# Fitting a helical minibinder to FlgN

A lone tryptophan sits at one end of a helical surface on the flagellar protein FlgN from Oscillospiraceae. Leucines, valines and methionines run along the same surface, interspersed with charged and polar side chains. This was the target site for an 87-residue minibinder.

Target sequence: MLTPEHFSRAMATEKAMYRALTDLEELTGELAQAANRNDRVSLRMYLSLRQEPLEQLAQHKAALDRQCASLPEPDGRMLRELLNQPSPPACPGSEELVRQVARTRALWERVVRADRQISLKLTGSSSFYNKEKPAL

Starting binder: MSEEKIEKKVRKLVKELIEQAKKFKLSPKKILELIDEAAKELFEEFDGEGITYEEARQMIKEVFAELKDDGDEKKDQLPSILGNLWR

Backbone model:
Amino acid sequence: MLTPEHFSRAMATEKAMYRALTDLEELTGELAQAANRNDRVSLRMYLSLRQEPLEQLAQHKAALDRQCASLPEPDGRMLRELLNQPSPPACPGSEELVRQVARTRALWERVVRADRQISLKLTGSSSFYNKEKPAL
Amino acid sequence: MSEEKIEKKVRKLVKELIEQAKKFKLSPKKILELIDEAAKELFEEFDGEGITYEEARQMIKEVFAELKDDGDEKKDQLPSILGNLWR
Repeated sequence: MLTPEHFSRAMATEKAMYRALTDLEELTGELAQAANRNDRVSLRMYLSLRQEPLEQLAQHKAALDRQCASLPEPDGRMLRELLNQPSPPACPGSEELVRQVARTRALWERVVRADRQISLKLTGSSSFYNKEKPAL
Repeated sequence: MSEEKIEKKVRKLVKELIEQAKKFKLSPKKILELIDEAAKELFEEFDGEGITYEEARQMIKEVFAELKDDGDEKKDQLPSILGNLWR
């Protein structure tokens, strides 16, 4: 059975993900402005700055996966549903966690949208990133 | 000559900045503030050599990108990492 301690641990990790996504949103906005003014030095710098919050997101996601895997199968499955499903099942005591997950998902969607718009712009213009391998 | 001194100072400032950012796990916003502070220091030391603040700032940003780009990847990882977050 999922306990308040399980929710509190997942909540802390989810909030850390939210903070890393906030950093990414800010950097992606700066990247878009640098692209609009053809500032190649700033473009390179902002891409470089995105590396740390991206690594933090990967680490936090792995930590949530480990938490789910450390639990008895029914509890682990329930926690995965609370963290990953857009409409998670009702679970007493999970309400704050589910709200935070929804906030994190909404921010993630904004960041992905902003990144996609920059990628389309840069793909359609002269390649500012065409030194080695552009990311897929 | 003086260009060599300027470049040596730029690299020193950027290396110290990167080390500080890593040691204290500084946010991107704080790192950008340190970049501006490094540009100001470079400008104040070398404005008699005819550099402007904006030229100093560009030098700092360029070397920062160069030295950070020495990491283990050369690709945009954002779609890959973000695609894995909520499967």

Every structure here was computed, and each outcome reflects a predicted interface rather than a measured affinity.

In the starting model, binder I31, L32 and F64 gathered around target L49, while binder K61 hydrogen-bonded to target S42. The binder's fourth helix and tail reached the tryptophan, target W108, through L82 and W86. Each design below made a few replacements in the parent, meaning the best binder up to that point.

## Design 1

With E62→L and I81→K, predicted affinity increased. Binder L62 only grazed target V41 and R44, and K81 gave up the isoleucine's packing against target L54, so the new side chains explain little. The pose shifted, however, bringing binder L82 onto target V111 and binder W86 onto target M17. This design became the parent.

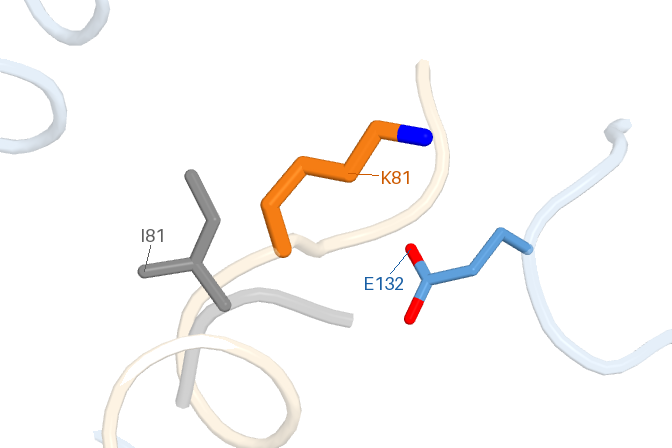
I81→K near target E132, with the old binder overlaid on the new pose; close-ups show old side chains in gray, new ones in orange and target residues in blue. The close-ups each come from a single predicted structure, whose polar contacts are dashed; a bond that most other predictions lack is treated as absent in the text.

## Design 2

L32→N, K61→L and L82→K made a poorer predicted binder. The pose changed altogether: binder N32 left target M45, Y46 and L49 to hydrogen-bond with target S119 and T123. Binder L61 lacked the bond to target S42, and K82 lost the hydrophobic patch around target W108. Disturbing these widely spaced anchors together probably undid the original arrangement.

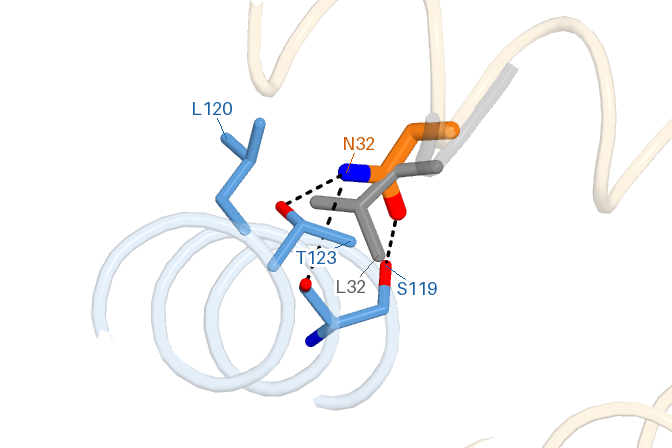
L32→N with target S119, L120 and T123.

## Design 3

The combination Q58→I, Q77→I and L78→I came out behind in the prediction. Binder position 58 traded target V41 for target L136, I77 found no stable partner, and I78 packed against target L47. These contacts offer no clear cause.

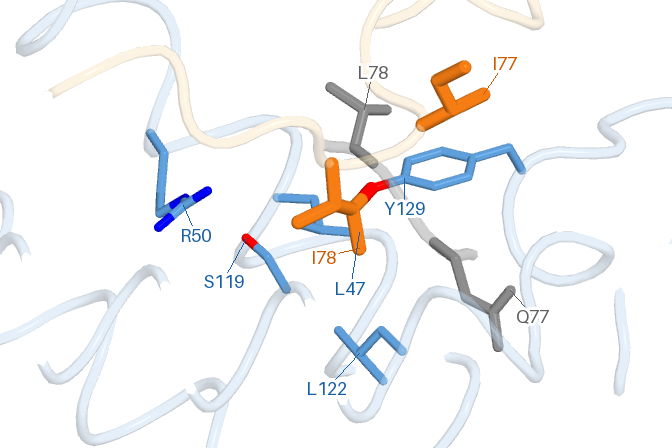
Q77→I and L78→I with target L47, R50, S119, L122 and Y129.

## Design 4

The modelled interface deteriorated with A65→E, D69→E and L82→F. Binder E69 formed a salt bridge with target R44, which E65 also touched. However, F82 kept only target L54, losing the leucine's contacts with target W108, V111 and V112, and binder L32 slipped off target M45. The salt bridge apparently could not offset the lost packing.

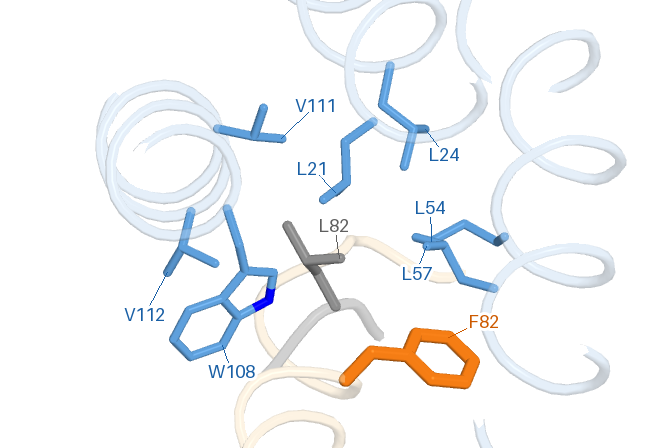
L82→F with target L54, W108, V111 and V112.

## Design 5

Predicted affinity decreased after A65→K, E73→Y and L78→Q. Binder K65 placed a positive charge beside target R44, a plausible source of repulsion where alanine had packed without any charge. Binder Y73 had no lasting contact, and Q78 merely brushed target Q51.

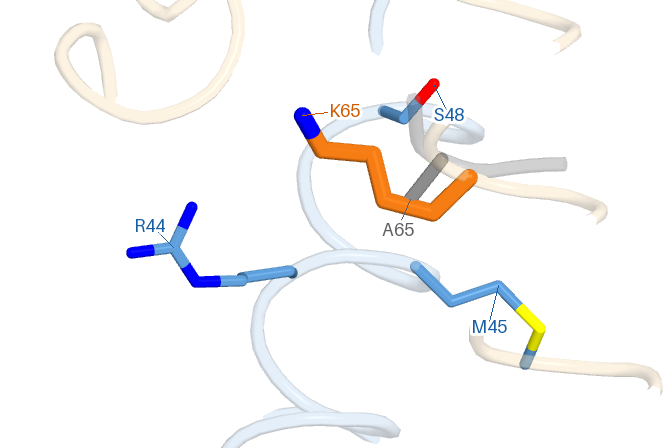
A65→K with target R44, M45 and S48.

## Design 6

I31→F, A65→Y and K75→I gave a much poorer predicted binder. The new rings kept the old partners, target L49 and R44 respectively, and binder I75 gained target L47. Yet the pose moved, separating binder L32 from target M45 and binder L82 from target V111. The extra bulk may have unsettled neighbouring packing.

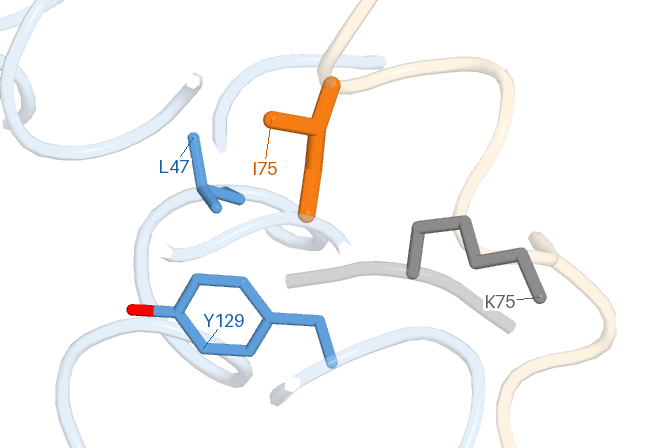
K75→I with target L47 and Y129.

## Design 7

With K61→F and L78→M, predicted affinity decreased sharply. Binder F61 still packed on target V41 and M45, but its ring could not donate the lysine's hydrogen bond to target S42. Binder M78 remained as peripheral as the leucine, making position 61 the likelier cause.

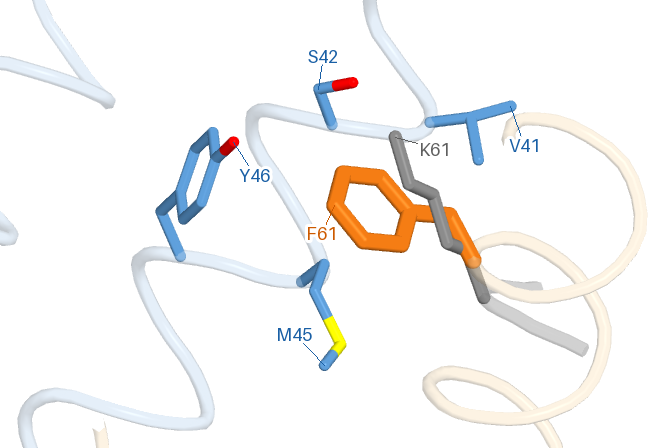
K61→F with target V41, S42, M45 and Y46.

## Design 8

L34→E, D36→E and P79→S left predicted affinity about unchanged. Binder positions 34 and 36 stayed out of the interface. Unlike proline, S79 has a backbone NH and a hydroxyl, and it hydrogen-bonded to target D115 in a shifted pose. With no net gain, the parent was retained.

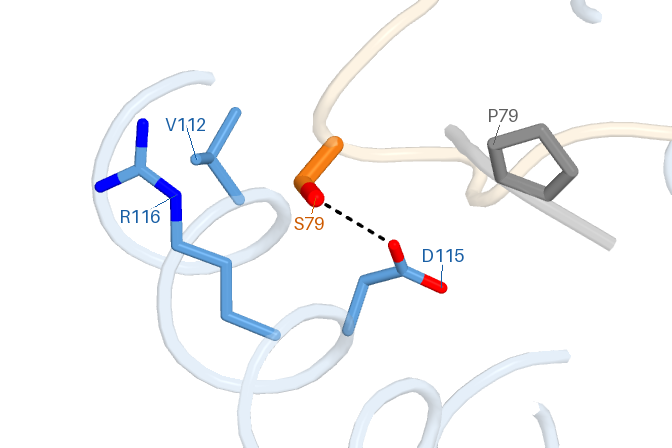
P79→S with target V112, D115 and R116.

## Design 9

The design carrying K68→Q, K81→R and W86→F drew level with the parent in the prediction and was not kept. Binder Q68 still skimmed target S48, while R81 gained a salt bridge to target E55 and a hydrogen bond to target Q51. Binder F86 left target M17 but stayed on target W108, suggesting that tryptophan was not essential there.

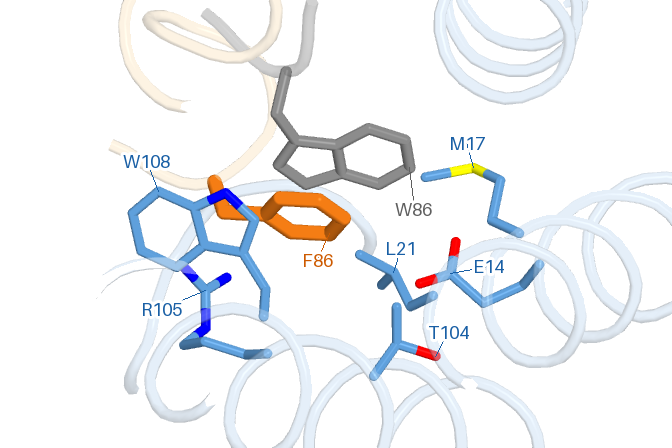
W86→F with target M17, T104, R105 and W108.

## Design 10

K61→I together with D76→Q came out far behind in the prediction. No reliable pose emerged, so new contacts could not be read. Binder D76 had only grazed target L47, whereas K61 had both packed and hydrogen-bonded, again casting suspicion on the loss of the lysine.

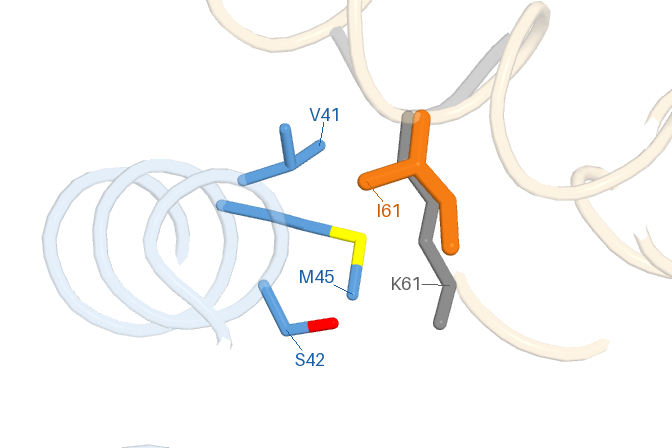
K61→I with target V41, S42 and M45.

## Design 11

The modelled interface held roughly steady with D69→Y, Q77→F and L82→F, and the parent stayed. Binder Y69 spread over target R44, L47 and S48, and F77 reached target I118 and L122. As in design 4, binder F82 lost target W108, V111 and V112. The added aromatic packing may have balanced that loss.

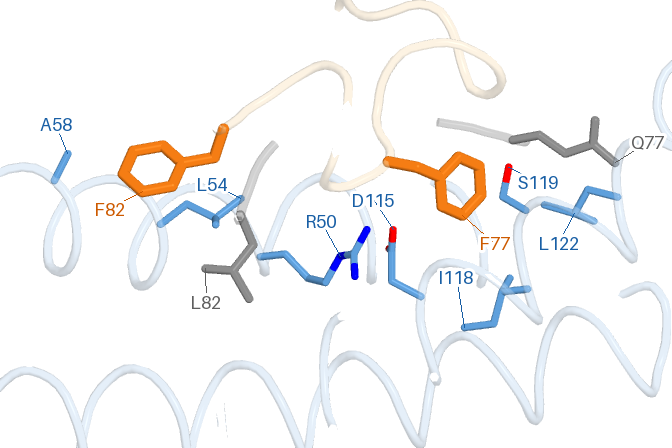
L82→F and Q77→F with target L54, A58, I118 and L122.

## Design 12

L78→F, L82→V and L85→F produced neither a better nor a poorer predicted binder, leaving the parent in place. Binder F78 gained packing around target L122, and F85 kept target L57 and A58. Binder V82 contacted target V112 and D115 and made a backbone hydrogen bond to target W108, so a smaller aliphatic residue could still occupy this patch.

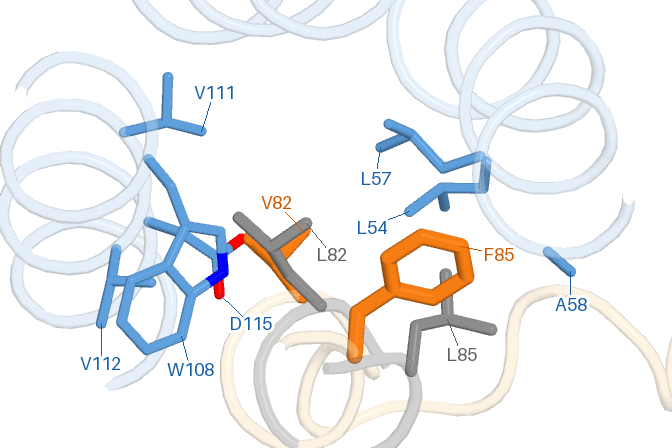
L82→V and L85→F with target L57, A58, W108 and V112.

## Design 13

After I31→L and K68→S, the modelled interface deteriorated markedly. Binder L31 still met target L49, and S68 still grazed target S48, so these contacts do not explain the drop. As in design 6, the pose shifted and packing on target M45 and V111 was lost, hinting that isoleucine's shape mattered at binder position 31.

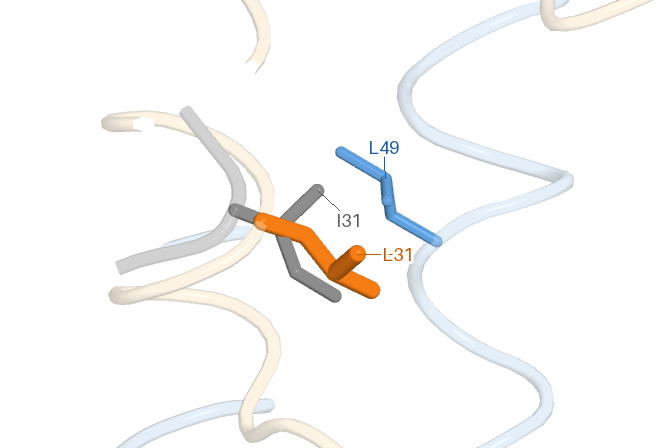
I31→L with target L49.

## Design 14

E73→L, P79→S and W86→L came out ahead in the prediction. Where the glutamate had lacked a partner, binder L73 packed on target L47 and L122. Binder S79 again hydrogen-bonded to target D115, and L86 lay against target R105 and W108 in a shifted pose. Since S79 brought no net gain in design 8, the new hydrophobic loop contact was a plausible contributor, though not an isolated one. All three replacements passed into the new parent.

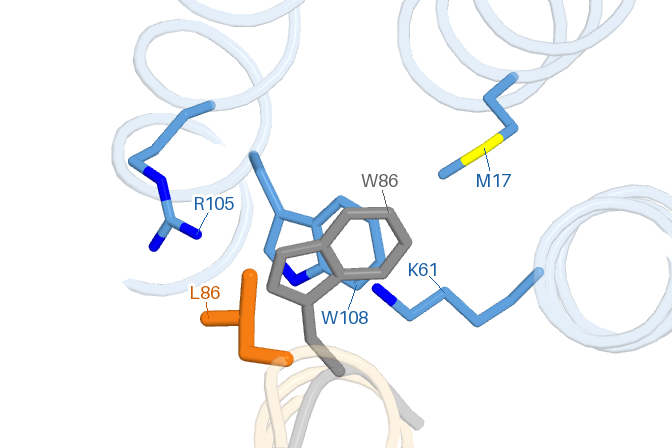
W86→L with target M17, K61, R105 and W108.

## Design 15

D76→N and L85→V yielded a poorer predicted binder. In the new parent, binder D76 formed a salt bridge with target R50 and a hydrogen bond with target Q51; neutral asparagine kept neither. The shorter binder V85 retained target W108 but lost target L57, A58 and K61. Either loss could have contributed.

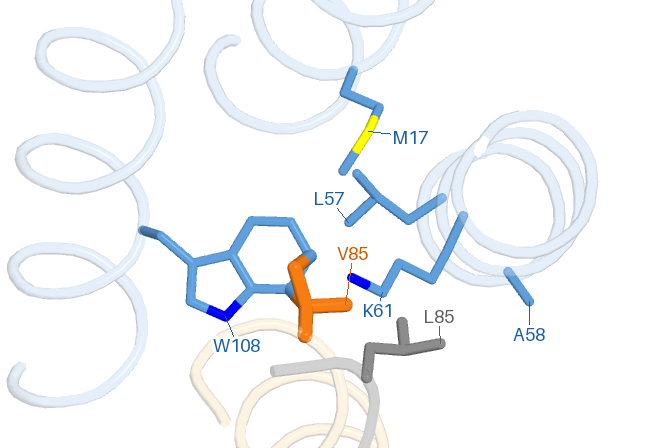
L85→V with target L57, A58, K61 and W108.

## Design 16

Predicted affinity decreased with Q58→D, G71→K and D72→G. The original residues had scarcely touched the target, and their replacements added nothing. Nearby, binder D70 lost its hydrogen bond to target S48 and binder L73 left target L122, suggesting an indirect effect through the loop's shape.

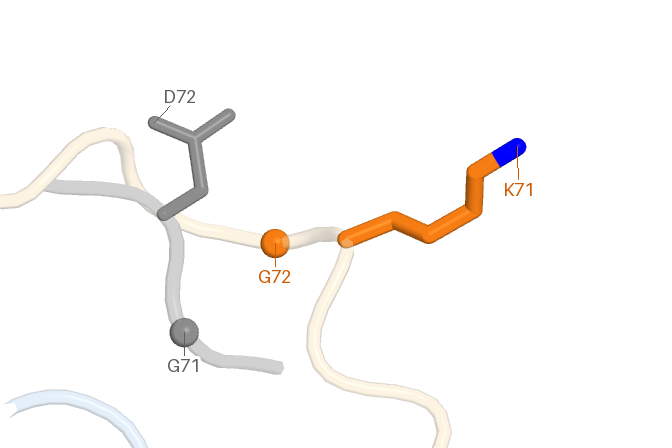
G71→K and D72→G, with no target residue close enough to draw.

## Design 17

L32→M, L73→P and L85→Y fell behind the parent in the prediction. Binder M32 exchanged target M45 for target L27, P73 exchanged target L122 for target Y129, and Y85 lost target L57 and K61. The leucines seem to have fitted better as a set.

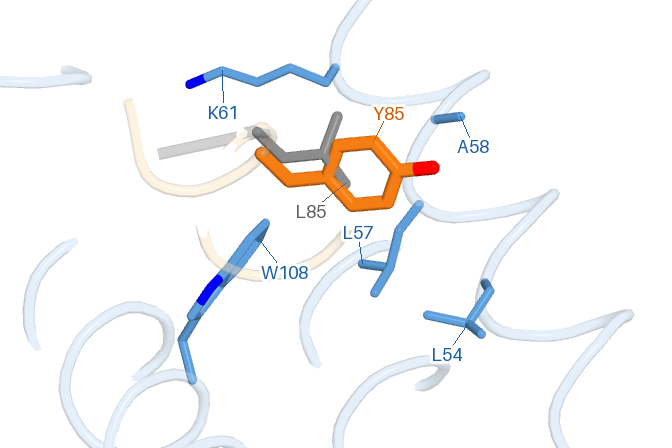
L85→Y with target L57, A58, K61 and W108.

## Design 18

With L62→E, F64→L and L85→V, the modelled interface deteriorated severely. No dependable pose remained. In the parent, binder L62 had covered target V41, P134 and L136, and binder F64 had covered target M45 and L49. Charging one hydrophobic contact while shrinking its neighbour may have been too much.

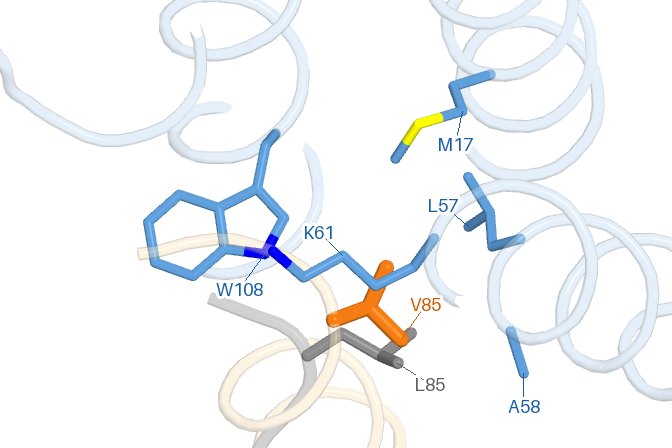
L85→V with target M17, L57, A58 and W108.

## Design 19

G71→K, L78→Q and L85→V made a better predicted binder. Binder Q78 kept the leucine's packing on target L54 while its amide added hydrogen bonds to target R50 and the backbone of target L47. Binder V85 rested on target L57 and K61. Binder K71 had no stable contact, but nearby D72 now bonded to target S48 and D69 paired with target R44. Each replacement had appeared in an unsuccessful design, so their value evidently depended on context. All three were kept.

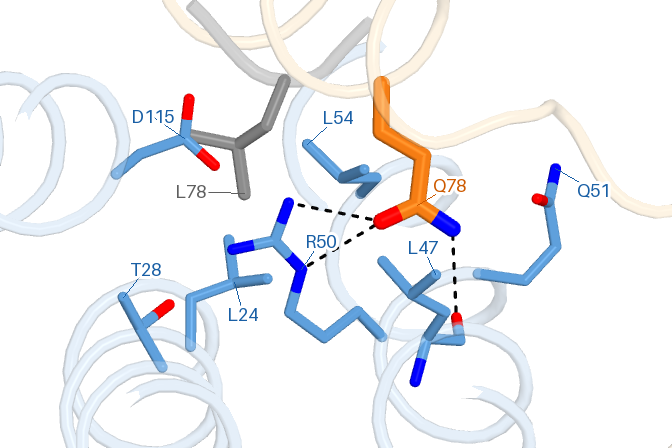
L78→Q with target L47, R50, Q51 and L54.

## The resulting binder

Design 19 was the best overall, combining the replacements of designs 1, 14 and 19. Its modelled interface was confident and far better than that of the starting binder.

Final binder: MSEEKIEKKVRKLVKELIEQAKKFKLSPKKILELIDEAAKELFEEFDGEGITYEEARQMIKLVFAELKDDKDLKKDQQSSKLGNVLR

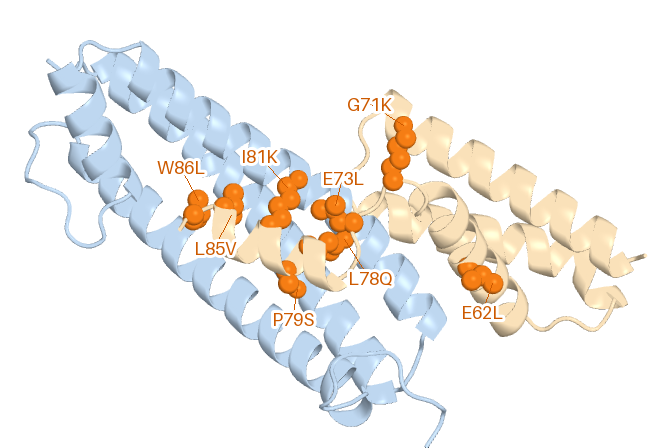
The final complex, with the target in pale blue, the binder in pale orange and side chains changed from the start as orange spheres.

## What FlgN wants from a binder

The predictions favored hydrophobic packing in two regions. Target M45, Y46 and L49 were covered by binder I31, L32 and F64, with L62 nearby on target V41. At the other end, binder L82 filled the patch formed by target L54, V111 and V112 beside W108, supported by aliphatic V85 and L86.

Polar groups were favored where they had specific partners: binder K61 with target S42, D69 with target R44, Q78 with target R50, and K75 and S79 with target D115. In the loop, the favored designs carried leucine at binder position 73.

Replacements were tested in groups, so the cautions are inferences. The predictions argued against swapping binder K61 for a hydrophobic residue, reshaping I31, enlarging A65, or putting charge at binder positions 62 and 82. They favored new contacts that left the existing anchors seated.